# Reading a minibinder interface on phosphoserine phosphatase

Target, phosphoserine phosphatase from Opisthorchis: MRGAYSILNFPSRRVHWVGKDVVQRLQNSGLHVCLVSGGFYPLVEPVAKLLNVPLENVYCNQLLFRDDGAYLGFDDTAPTCRSDGKATVVDSLIRRFQTGVIIVGDGMTDAKACPPATFFIGFGGNADRPPVRAATPYFCTTMQELLELFRSVGLVL

Starting design, a minibinder of 67 residues: MSEEEKLRKKAIKEAIQILESKVGDMEEEVYERMLNFLREIFGDDELVEEFKEYYREWKRRRRRRRR

Folding the sequences together gives this model.
């Protein structure tokens, strides 16, 4: 069971619980939902669990600690440390799932992942940024509009 | 308590714990990445402002105590 696309990066305060419903709809339709973030694993993991996104579908940065728990820094070799590193993650998702990828996001780091993503959908529900609006014909500010955009690019939800 | 409220409290708690772990010259970059993530998930709301205020207070405490 493999959809035509995998879905990436799903942030929004105003629609957090609606976002959970959207993620569930995508998964029930056979799509793989992933979180790709420049954030750190301790912060991203609770969100992934809330959204029912398996941790194997989470791509983010790792904090480094000593055995006594003291912070040592972060691993800066992960693709998500770079402003253009989400493209590397999308390439790996295409290979892993043998599908195209739709990336959803509110920043230019998300836009820079298309290509290799098939579509970049700009989501302005949290931050509505003019460069993001200019980077795609697919822009929305609500989860209902996001569902409509998914249908317009060929998903059956 | 709603699941959204639980997520909010957990997010700020985890961000605070990262700040309170020992930090060298990477603190500002770590803070900025944590703040950007919280904005991605929660937007510019009370939670994000709470974290910014905690960071300012944390910096004052650290300046006086040095570690």
């Amino acid at each position: 069971m493999r959809g035509a696309y995998s879905i990436l990066n799903f942030p929004s305060r105003r629609v957090h619980w609606v976002g959970k419903d959207v993620v569930q709809r995508l998964q029930n339709s056979g799509l793989h939902v992933c979180l790709v973030s420049g954030g750190f694993y301790p912060l991203v993991e609770p969100v992934a669990k809330l959204l029912n996104v398996p941790l194997e579908n989470v791509y983010c940065n790792q904090l480094l600690f000593r055995d006594d728990g003291a912070y040592l820094g972060f691993d800066d070799t992960a693709p998500t440390c770079r402003s253009d590193g989400k493209a590397t993650v999308v390439d790996s998702l295409i290979r892993r799932f043998q599908t195209g990828v739709i990336i959803v996001g509110d920043g230019m780091t998300d836009a820079k992942a298309c290509p290799p993503a098939t579509f970049f959908i700009g989501f302005g529900g949290n931050a509505d940024r003019p460069p993001v609006r200019a980077a795609t014909p697919y822009f929305c500010t609500t989860m209902q509009e996001l569902l409509e955009l998914f249908r317009s690019v060929g998903l059956v939800l | 308590m709603s699941e959204e409220e639980k997520l909010r409290k957990k997010a700020i708690k985890e961000a605070i714990q990262i700040l309170e772990s020992k930090v060298g010259d990477m603190e500002e970059e770590v803070y900025e990445r944590m703040l950007n993530f919280l904005r991605e998930i929660f937007g510019d709301d009370e939670l994000v402002e709470e974290f910014k205020e905690y960071y300012r207070e944390w910096k004052r405490r650290r300046r006086r105590r040095r570690r």

The target site includes a largely nonpolar helical stretch from P42 to L50, the loop from S37 to F40, and a group of hydrophobic and aromatic residues, L63, Y71 and F74. Its charged residues include R13, R14, K20 and E45.

Every structure and outcome here comes from computation, and none from measurement. Each variant is made from, and compared with, the best design so far, called the parent sequence.

## Variant 1

Problem: How do S21N in the binder's first helix and V30I in its second affect the starting design?

Solution: The pair is computed to be unfavorable. Both side chains grow while keeping their polar or nonpolar character, but neither design docks reliably, so contacts offer no explanation. The starting design remains the parent sequence.

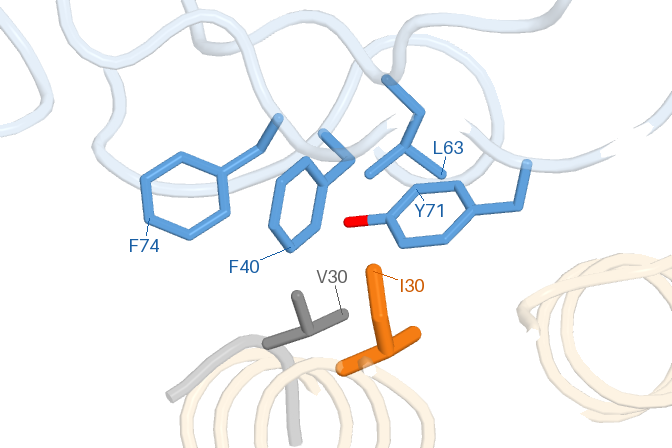
V30I is shown with the old side chain in gray, the new one in orange, and target F40, L63, Y71 and F74 in blue. Here and below, any dashes link polar atoms that lie close in one sampled model; some don't hold up in repeat predictions, and the text doesn't count them.

## Variant 2

Problem: What does R33I do in helix 2?

Solution: Predicted affinity decreases, and R33 stays. A long, positive side chain becomes a branched hydrocarbon, but with the binder's placement uncertain before and after, the cause is unknown.

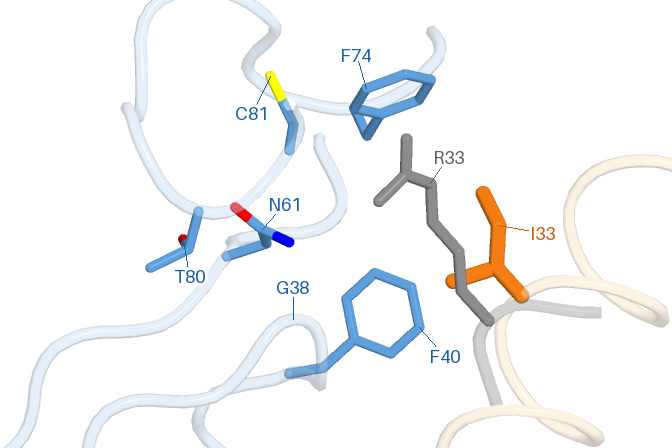
R33I is shown with target F40, F74 and C81.

## Variant 3

Problem: What happens when S21N is paired with E40D, which shortens an acidic side chain in helix 2?

Solution: The combination is computed to be unfavorable and is dropped. There is still no dependable model of the complex, and neither substitution can be blamed individually.

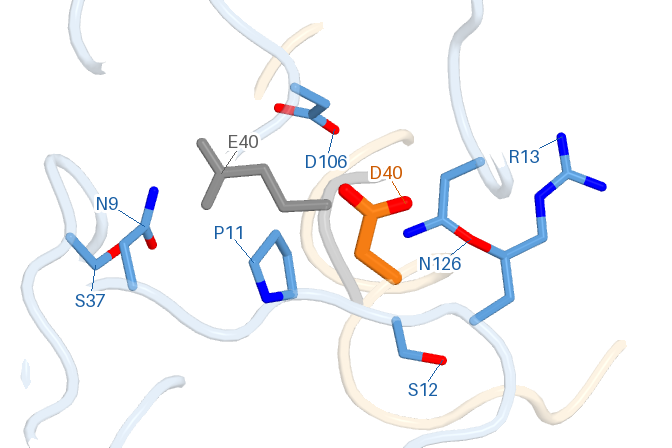
E40D appears with target N9, R13, S37 and D106.

## Variant 4

Problem: How does A11V in helix 1 compare with the parent sequence?

Solution: Predicted affinity increases greatly. The binder now takes a well-defined position, with V11 against target L43 and P46. Valine offers more hydrocarbon surface than alanine, which probably helps seat the helix on this nonpolar patch. A11V is carried forward.

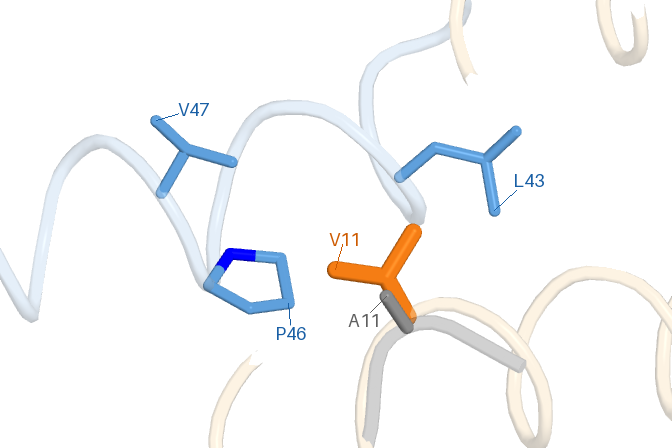
A11V is drawn with target L43, P46 and V47.

## Variant 5

Problem: What follows from E40I, which makes an acidic position hydrophobic?

Solution: It is computed to be strongly unfavorable. Binder E40 rests against target N9, whereas the isoleucine variant can no longer be placed reliably. A branched hydrocarbon may be poorly suited to these polar surroundings. E40 stays.

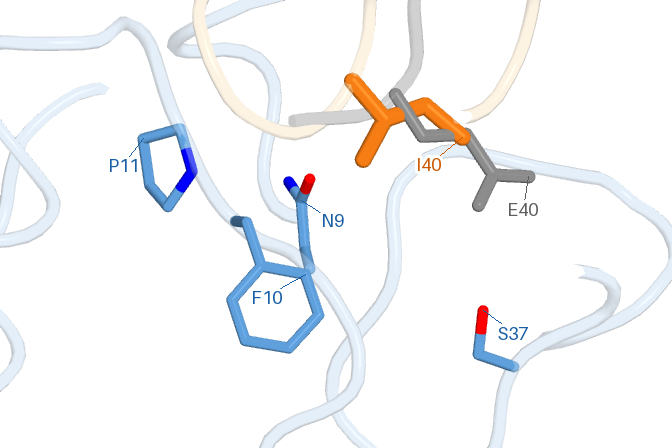
E40I is shown with target N9, F10, P11 and S37.

## Variant 6

Problem: What is the joint effect of E14R and Q17H in helix 1?

Solution: Predicted affinity increases, and both enter the parent sequence. Binder E14 only grazes target P42 and L43. The arginine replacing it hydrogen-bonds to the backbone of target P42, forms a salt bridge with E45 and lies against P46. Binder position 17 makes no lasting contact in either form. Reversing the charge near target E45 is the likelier cause, though this variant does not separate the substitutions.

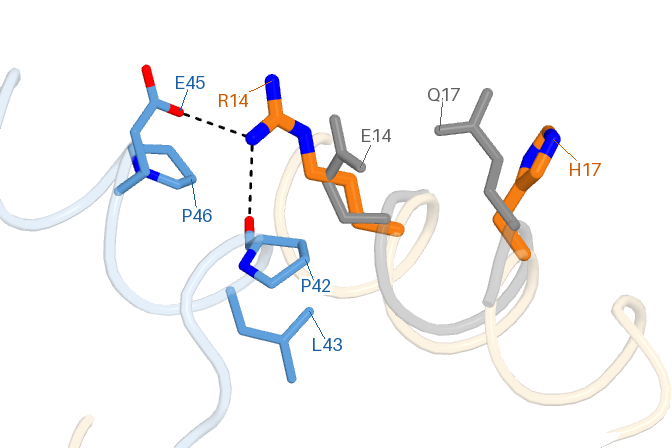
E14R and Q17H appear with target P42, L43, E45 and P46.

## Variant 7

Problem: How does the binder respond to V11E in helix 1?

Solution: Predicted affinity decreases sharply, so V11 is kept. Glutamate still touches target P46 but gives up L43. Elsewhere, binder E3 loses its salt bridge to target K20 and its contact with L50, and binder L7 leaves target P46, while binder F37 and I41 meet target V47. A charge on the nonpolar patch is costly to bury and seems to shift the whole interface.

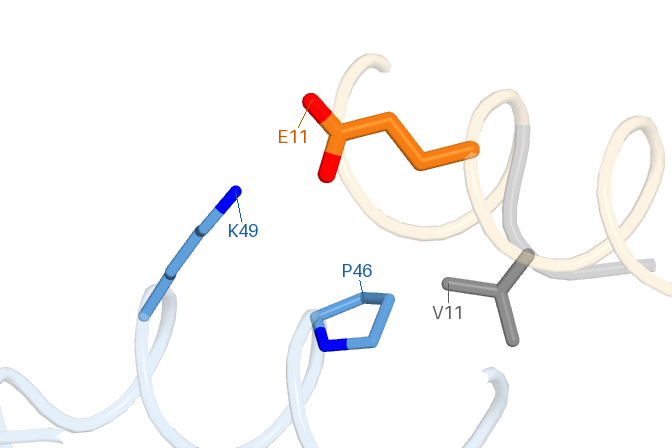
V11E is shown with target P46 and K49, with the old binder overlaid on the new pose.

## Variant 8

Problem: What results from E4M in helix 1 together with V30I in helix 2?

Solution: Predicted affinity is essentially unchanged, and neither is adopted. Binder E4 touches target R14, V15 and H16, of which methionine keeps only H16. Binder I30 retains valine's contact with target F40 and also reaches L63 and Y71. The loss and gain may cancel, or both may matter little.

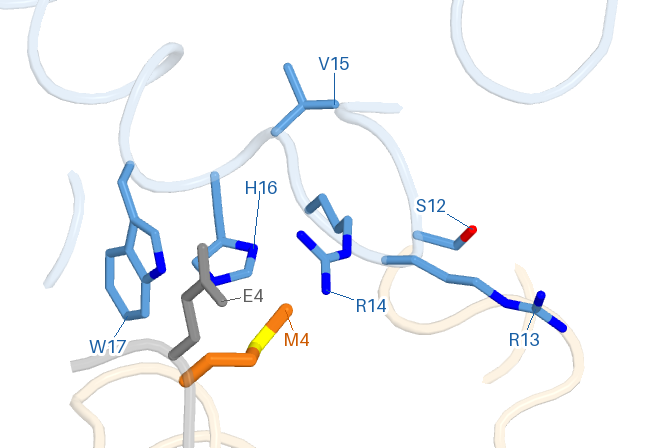
E4M is drawn with target R14, V15, H16 and W17.

## Variant 9

Problem: What does R33I do in the present parent sequence?

Solution: This time it is computed to be about neutral, and R33 stays. Isoleucine preserves the packing against target F40 and F74 but cannot make arginine's hydrogen bond to the backbone of target C81. Binder I41 also settles onto target V47. Nonpolar contact may make up for the missing bond in this background.

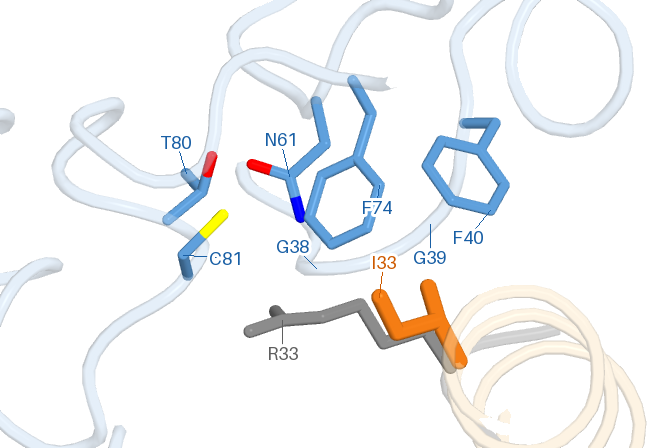
R33I appears with target F40, F74 and C81.

## Variant 10

Problem: How does A15V, a modest enlargement in helix 1, fare?

Solution: The substitution is computed to be highly unfavorable and is discarded. Binder A15 sits against target L43, and with valine the docking becomes uncertain. Valine branches right beside the backbone, which may crowd a closely fitted spot or disturb the helix.

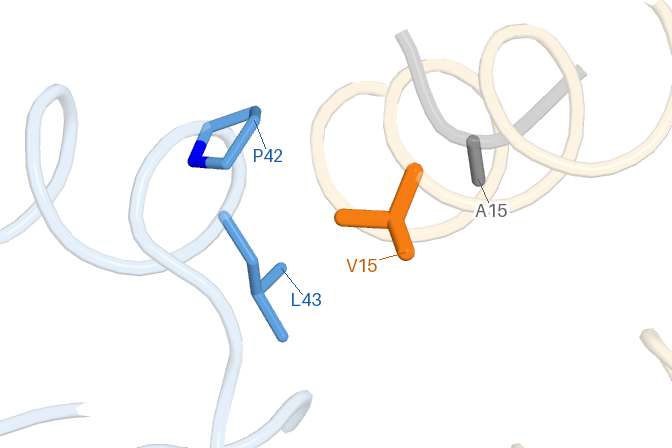
A15V is shown with target P42 and L43.

## Variant 11

Problem: What comes of combining L7Q in helix 1 with I41L in helix 2?

Solution: Predicted affinity decreases, leaving the parent sequence as it is. Binder L7 covers target P46 and V47, while glutamine touches P46 and L50. Binder L41 meets target V47 more fully than I41 does. However, binder E3 loses target K20 and L50, and binder K10 comes near the like charge of target K49. A polar amide on this hydrophobic surface is a plausible cause, but I41L may contribute.

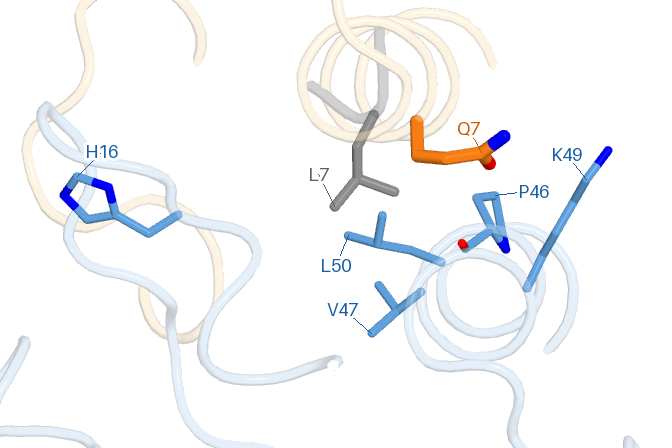
L7Q is drawn with target P46, V47, K49 and L50.

## Variant 12

Problem: What is the effect of G24V in the loop between the binder's helices?

Solution: It is computed to be unfavorable, and G24 is retained. Neither residue holds a contact with the target, but nearby binder M26 loses its packing against target F74. Glycine may permit a loop shape that valine resists.

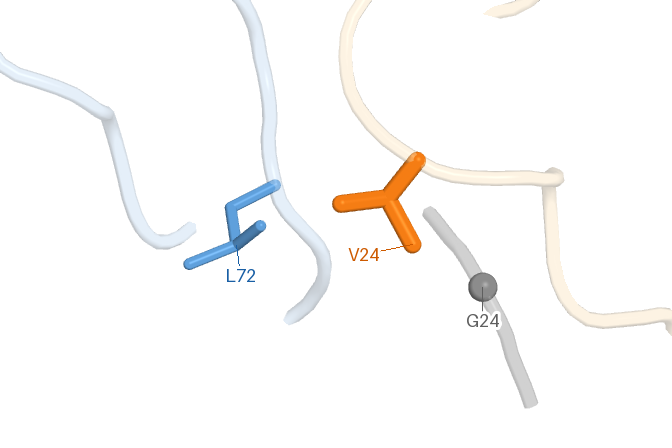
G24V is shown with target L72, with the old binder superimposed on the new pose.

## Variant 13

Problem: How does A15W, which puts a large aromatic group in helix 1, compare?

Solution: Predicted affinity decreases, so A15 stays. Tryptophan still touches target L43, but binder V11 loses that contact. Binder S21, K22 and E27 engage target Y71 in place of binder V23, and binder M26 leaves target F74. The ring seems to be accommodated by rearrangement. Since the smaller valine does more harm, shape probably matters as well as size.

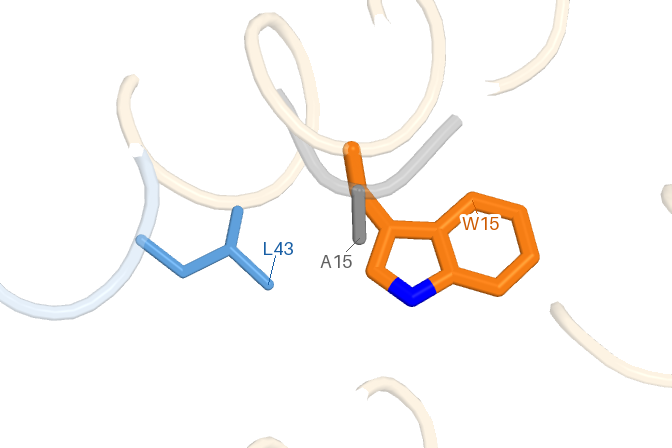
A15W appears with target L43.

## Variant 14

Problem: What happens with R14S in the binder's first helix?

Solution: The change is computed to be unfavorable, and arginine is kept. Serine preserves the hydrogen bond to the backbone of target P42 but loses the E45 salt bridge and the P46 packing. Binder A15 also leaves target L43, and binder K22 replaces V23 against target Y71. This suggests that arginine's charge and reach add something beyond the hydrogen bond.

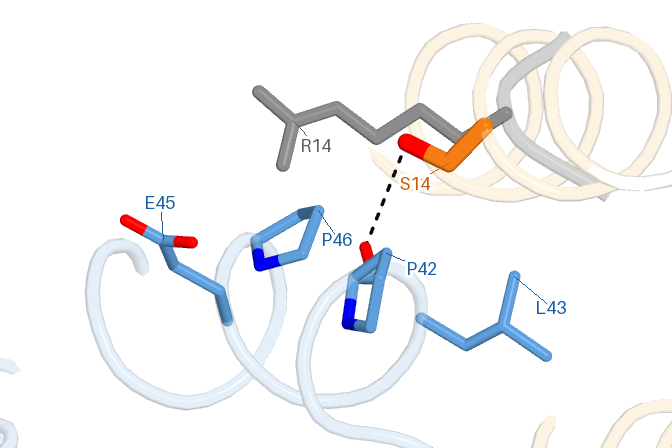
Binder R14S is shown with target P42, L43, E45 and P46.

## Variant 15

Problem: What does E40D do on its own in the present parent sequence?

Solution: It is computed to be favorable and is carried forward. Binder E40 now only brushes target N9, F10 and S37, whereas D40 lies against target R13 and forms a salt bridge with it. Binder S21 and E27 gain hydrogen bonds to target Y71, and binder K22 packs against it, while binder V23 and M26 lose target Y71 and F74, respectively.

The shorter acid may position its charge better. Similar changes around target Y71 accompany the unfavorable A15W, so they do not ensure a gain.

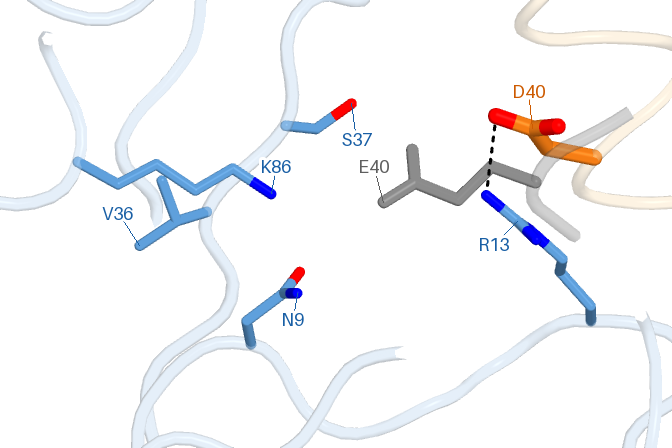
E40D is drawn with target N9, R13 and S37.

## Variant 16

Problem: How do K22Y in the loop and E29K in helix 2 act together?

Solution: Predicted affinity decreases steeply, and neither is kept. Binder Y22 touches target Y71 as lysine does, but binder K29 loses glutamate's contact with target F74. Binder E27 also lets go of target Y71, and binder A15 of target L43. The added ring, the charge reversal or both may unsettle this end of the binder.

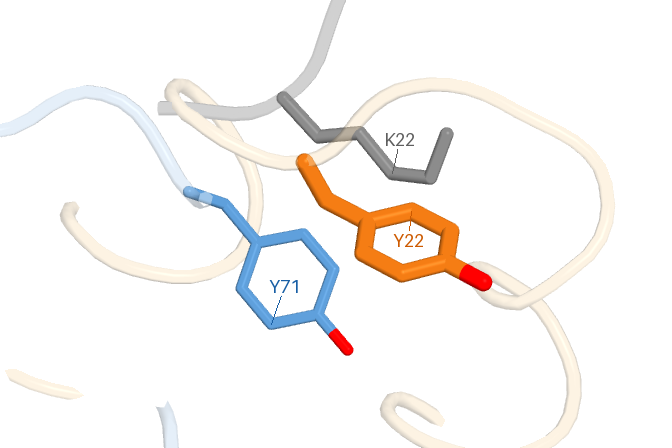
K22Y appears with target Y71.

## Variant 17

Problem: What is the result of K10T in helix 1 with the reversal D40E in helix 2?

Solution: Predicted affinity stays about level, and the parent sequence stands. Threonine keeps lysine's contact with target P46. Binder E40 loses the salt bridge to target R13 and approaches the negative charge of target D106. These contacts do not explain the neutral result: K10T may compensate, or aspartate's advantage may depend on context.

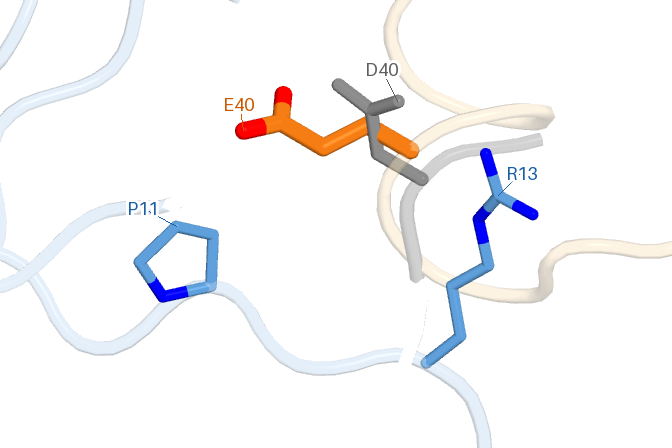
D40E is shown with target P11 and R13.

## Variant 18

Problem: How does F37L, an exchange of hydrophobic residues in helix 2, fare?

Solution: It is computed to be very unfavorable, so F37 remains. The phenylalanine lies across target G39, L43 and V44, and with leucine no trustworthy complex emerges. Hydrophobicity alone appears insufficient here, perhaps because leucine lacks the ring's reach and flat face.

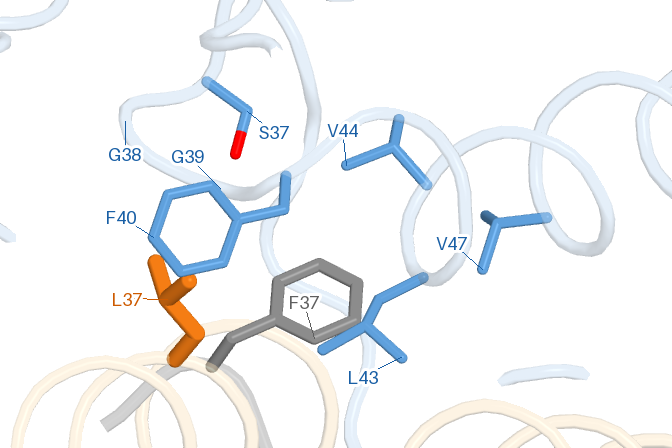
F37L is drawn with target G39, F40, L43 and V44.

## Variant 19

Problem: What follows when E4D and A15V are combined in helix 1?

Solution: Predicted affinity decreases greatly, and both are rejected. Binder E4 has no persistent contact in this parent sequence, and D4 only skims target R14, H16 and W17. Binder V15 touches target L43 as alanine does, but binder V11 and I18 both lose it. Binder S21 loses its backbone hydrogen bond to target Y71, while binder R33 gains a bond to the backbone of target G38. Valine may hold its neighbors off target L43, which fits the result for A15V alone, although E4D could share the cost.

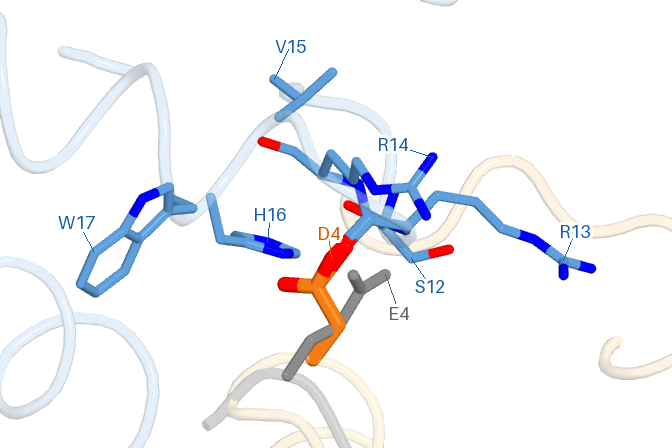
E4D appears with target R14, H16 and W17.

## The resulting design

The best design is variant 15, which carries A11V, E14R, Q17H and E40D. Its interface is modelled with confidence, and it is computed to be far more favorable than the start.

Final sequence: MSEEEKLRKKVIKRAIHILESKVGDMEEEVYERMLNFLRDIFGDDELVEEFKEYYREWKRRRRRRRR

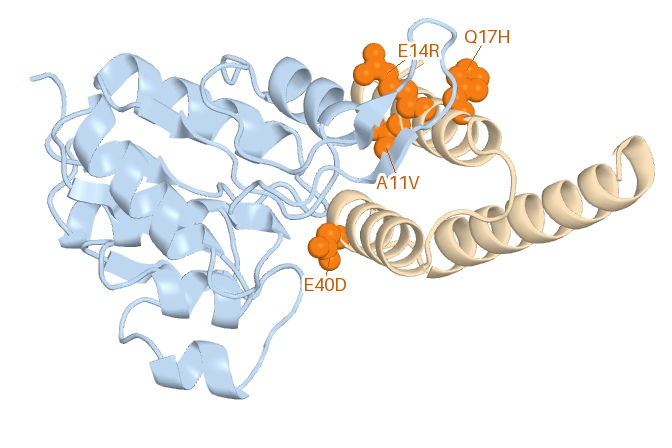
The final complex has the target in pale blue, the binder in pale orange and the side chains that differ from the start as orange spheres.

## What this target wants from a binder

The predictions favor a hydrophobic center over target L43, V44, P46 and V47, supplied by binder L7, V11, A15, I18 and F37. Among the residues tried, they prefer valine at 11, alanine at 15 and the aromatic phenylalanine at 37.

Around that center, they favor complementary charges: arginine at binder position 14 for target E45 and, with less consistent support, aspartate at binder position 40 for target R13. Binder E3 also pairs with target K20, although it is never varied. Binder S21, K22, M26 and E27 gather around target Y71, while binder E29, V30 and R33 cover the patch containing target F40 and F74. Once the binder is docked, isoleucine is tolerated at 33, and at 30 alongside E4M, without predicted gain.

The predictions argue against a negative charge at binder position 11, branching or bulk at 15, leucine at 37, isoleucine at 40 and valine in place of the loop glycine at 24. The pairs L7Q with I41L and K22Y with E29K are also disfavored, with the share of each substitution unresolved.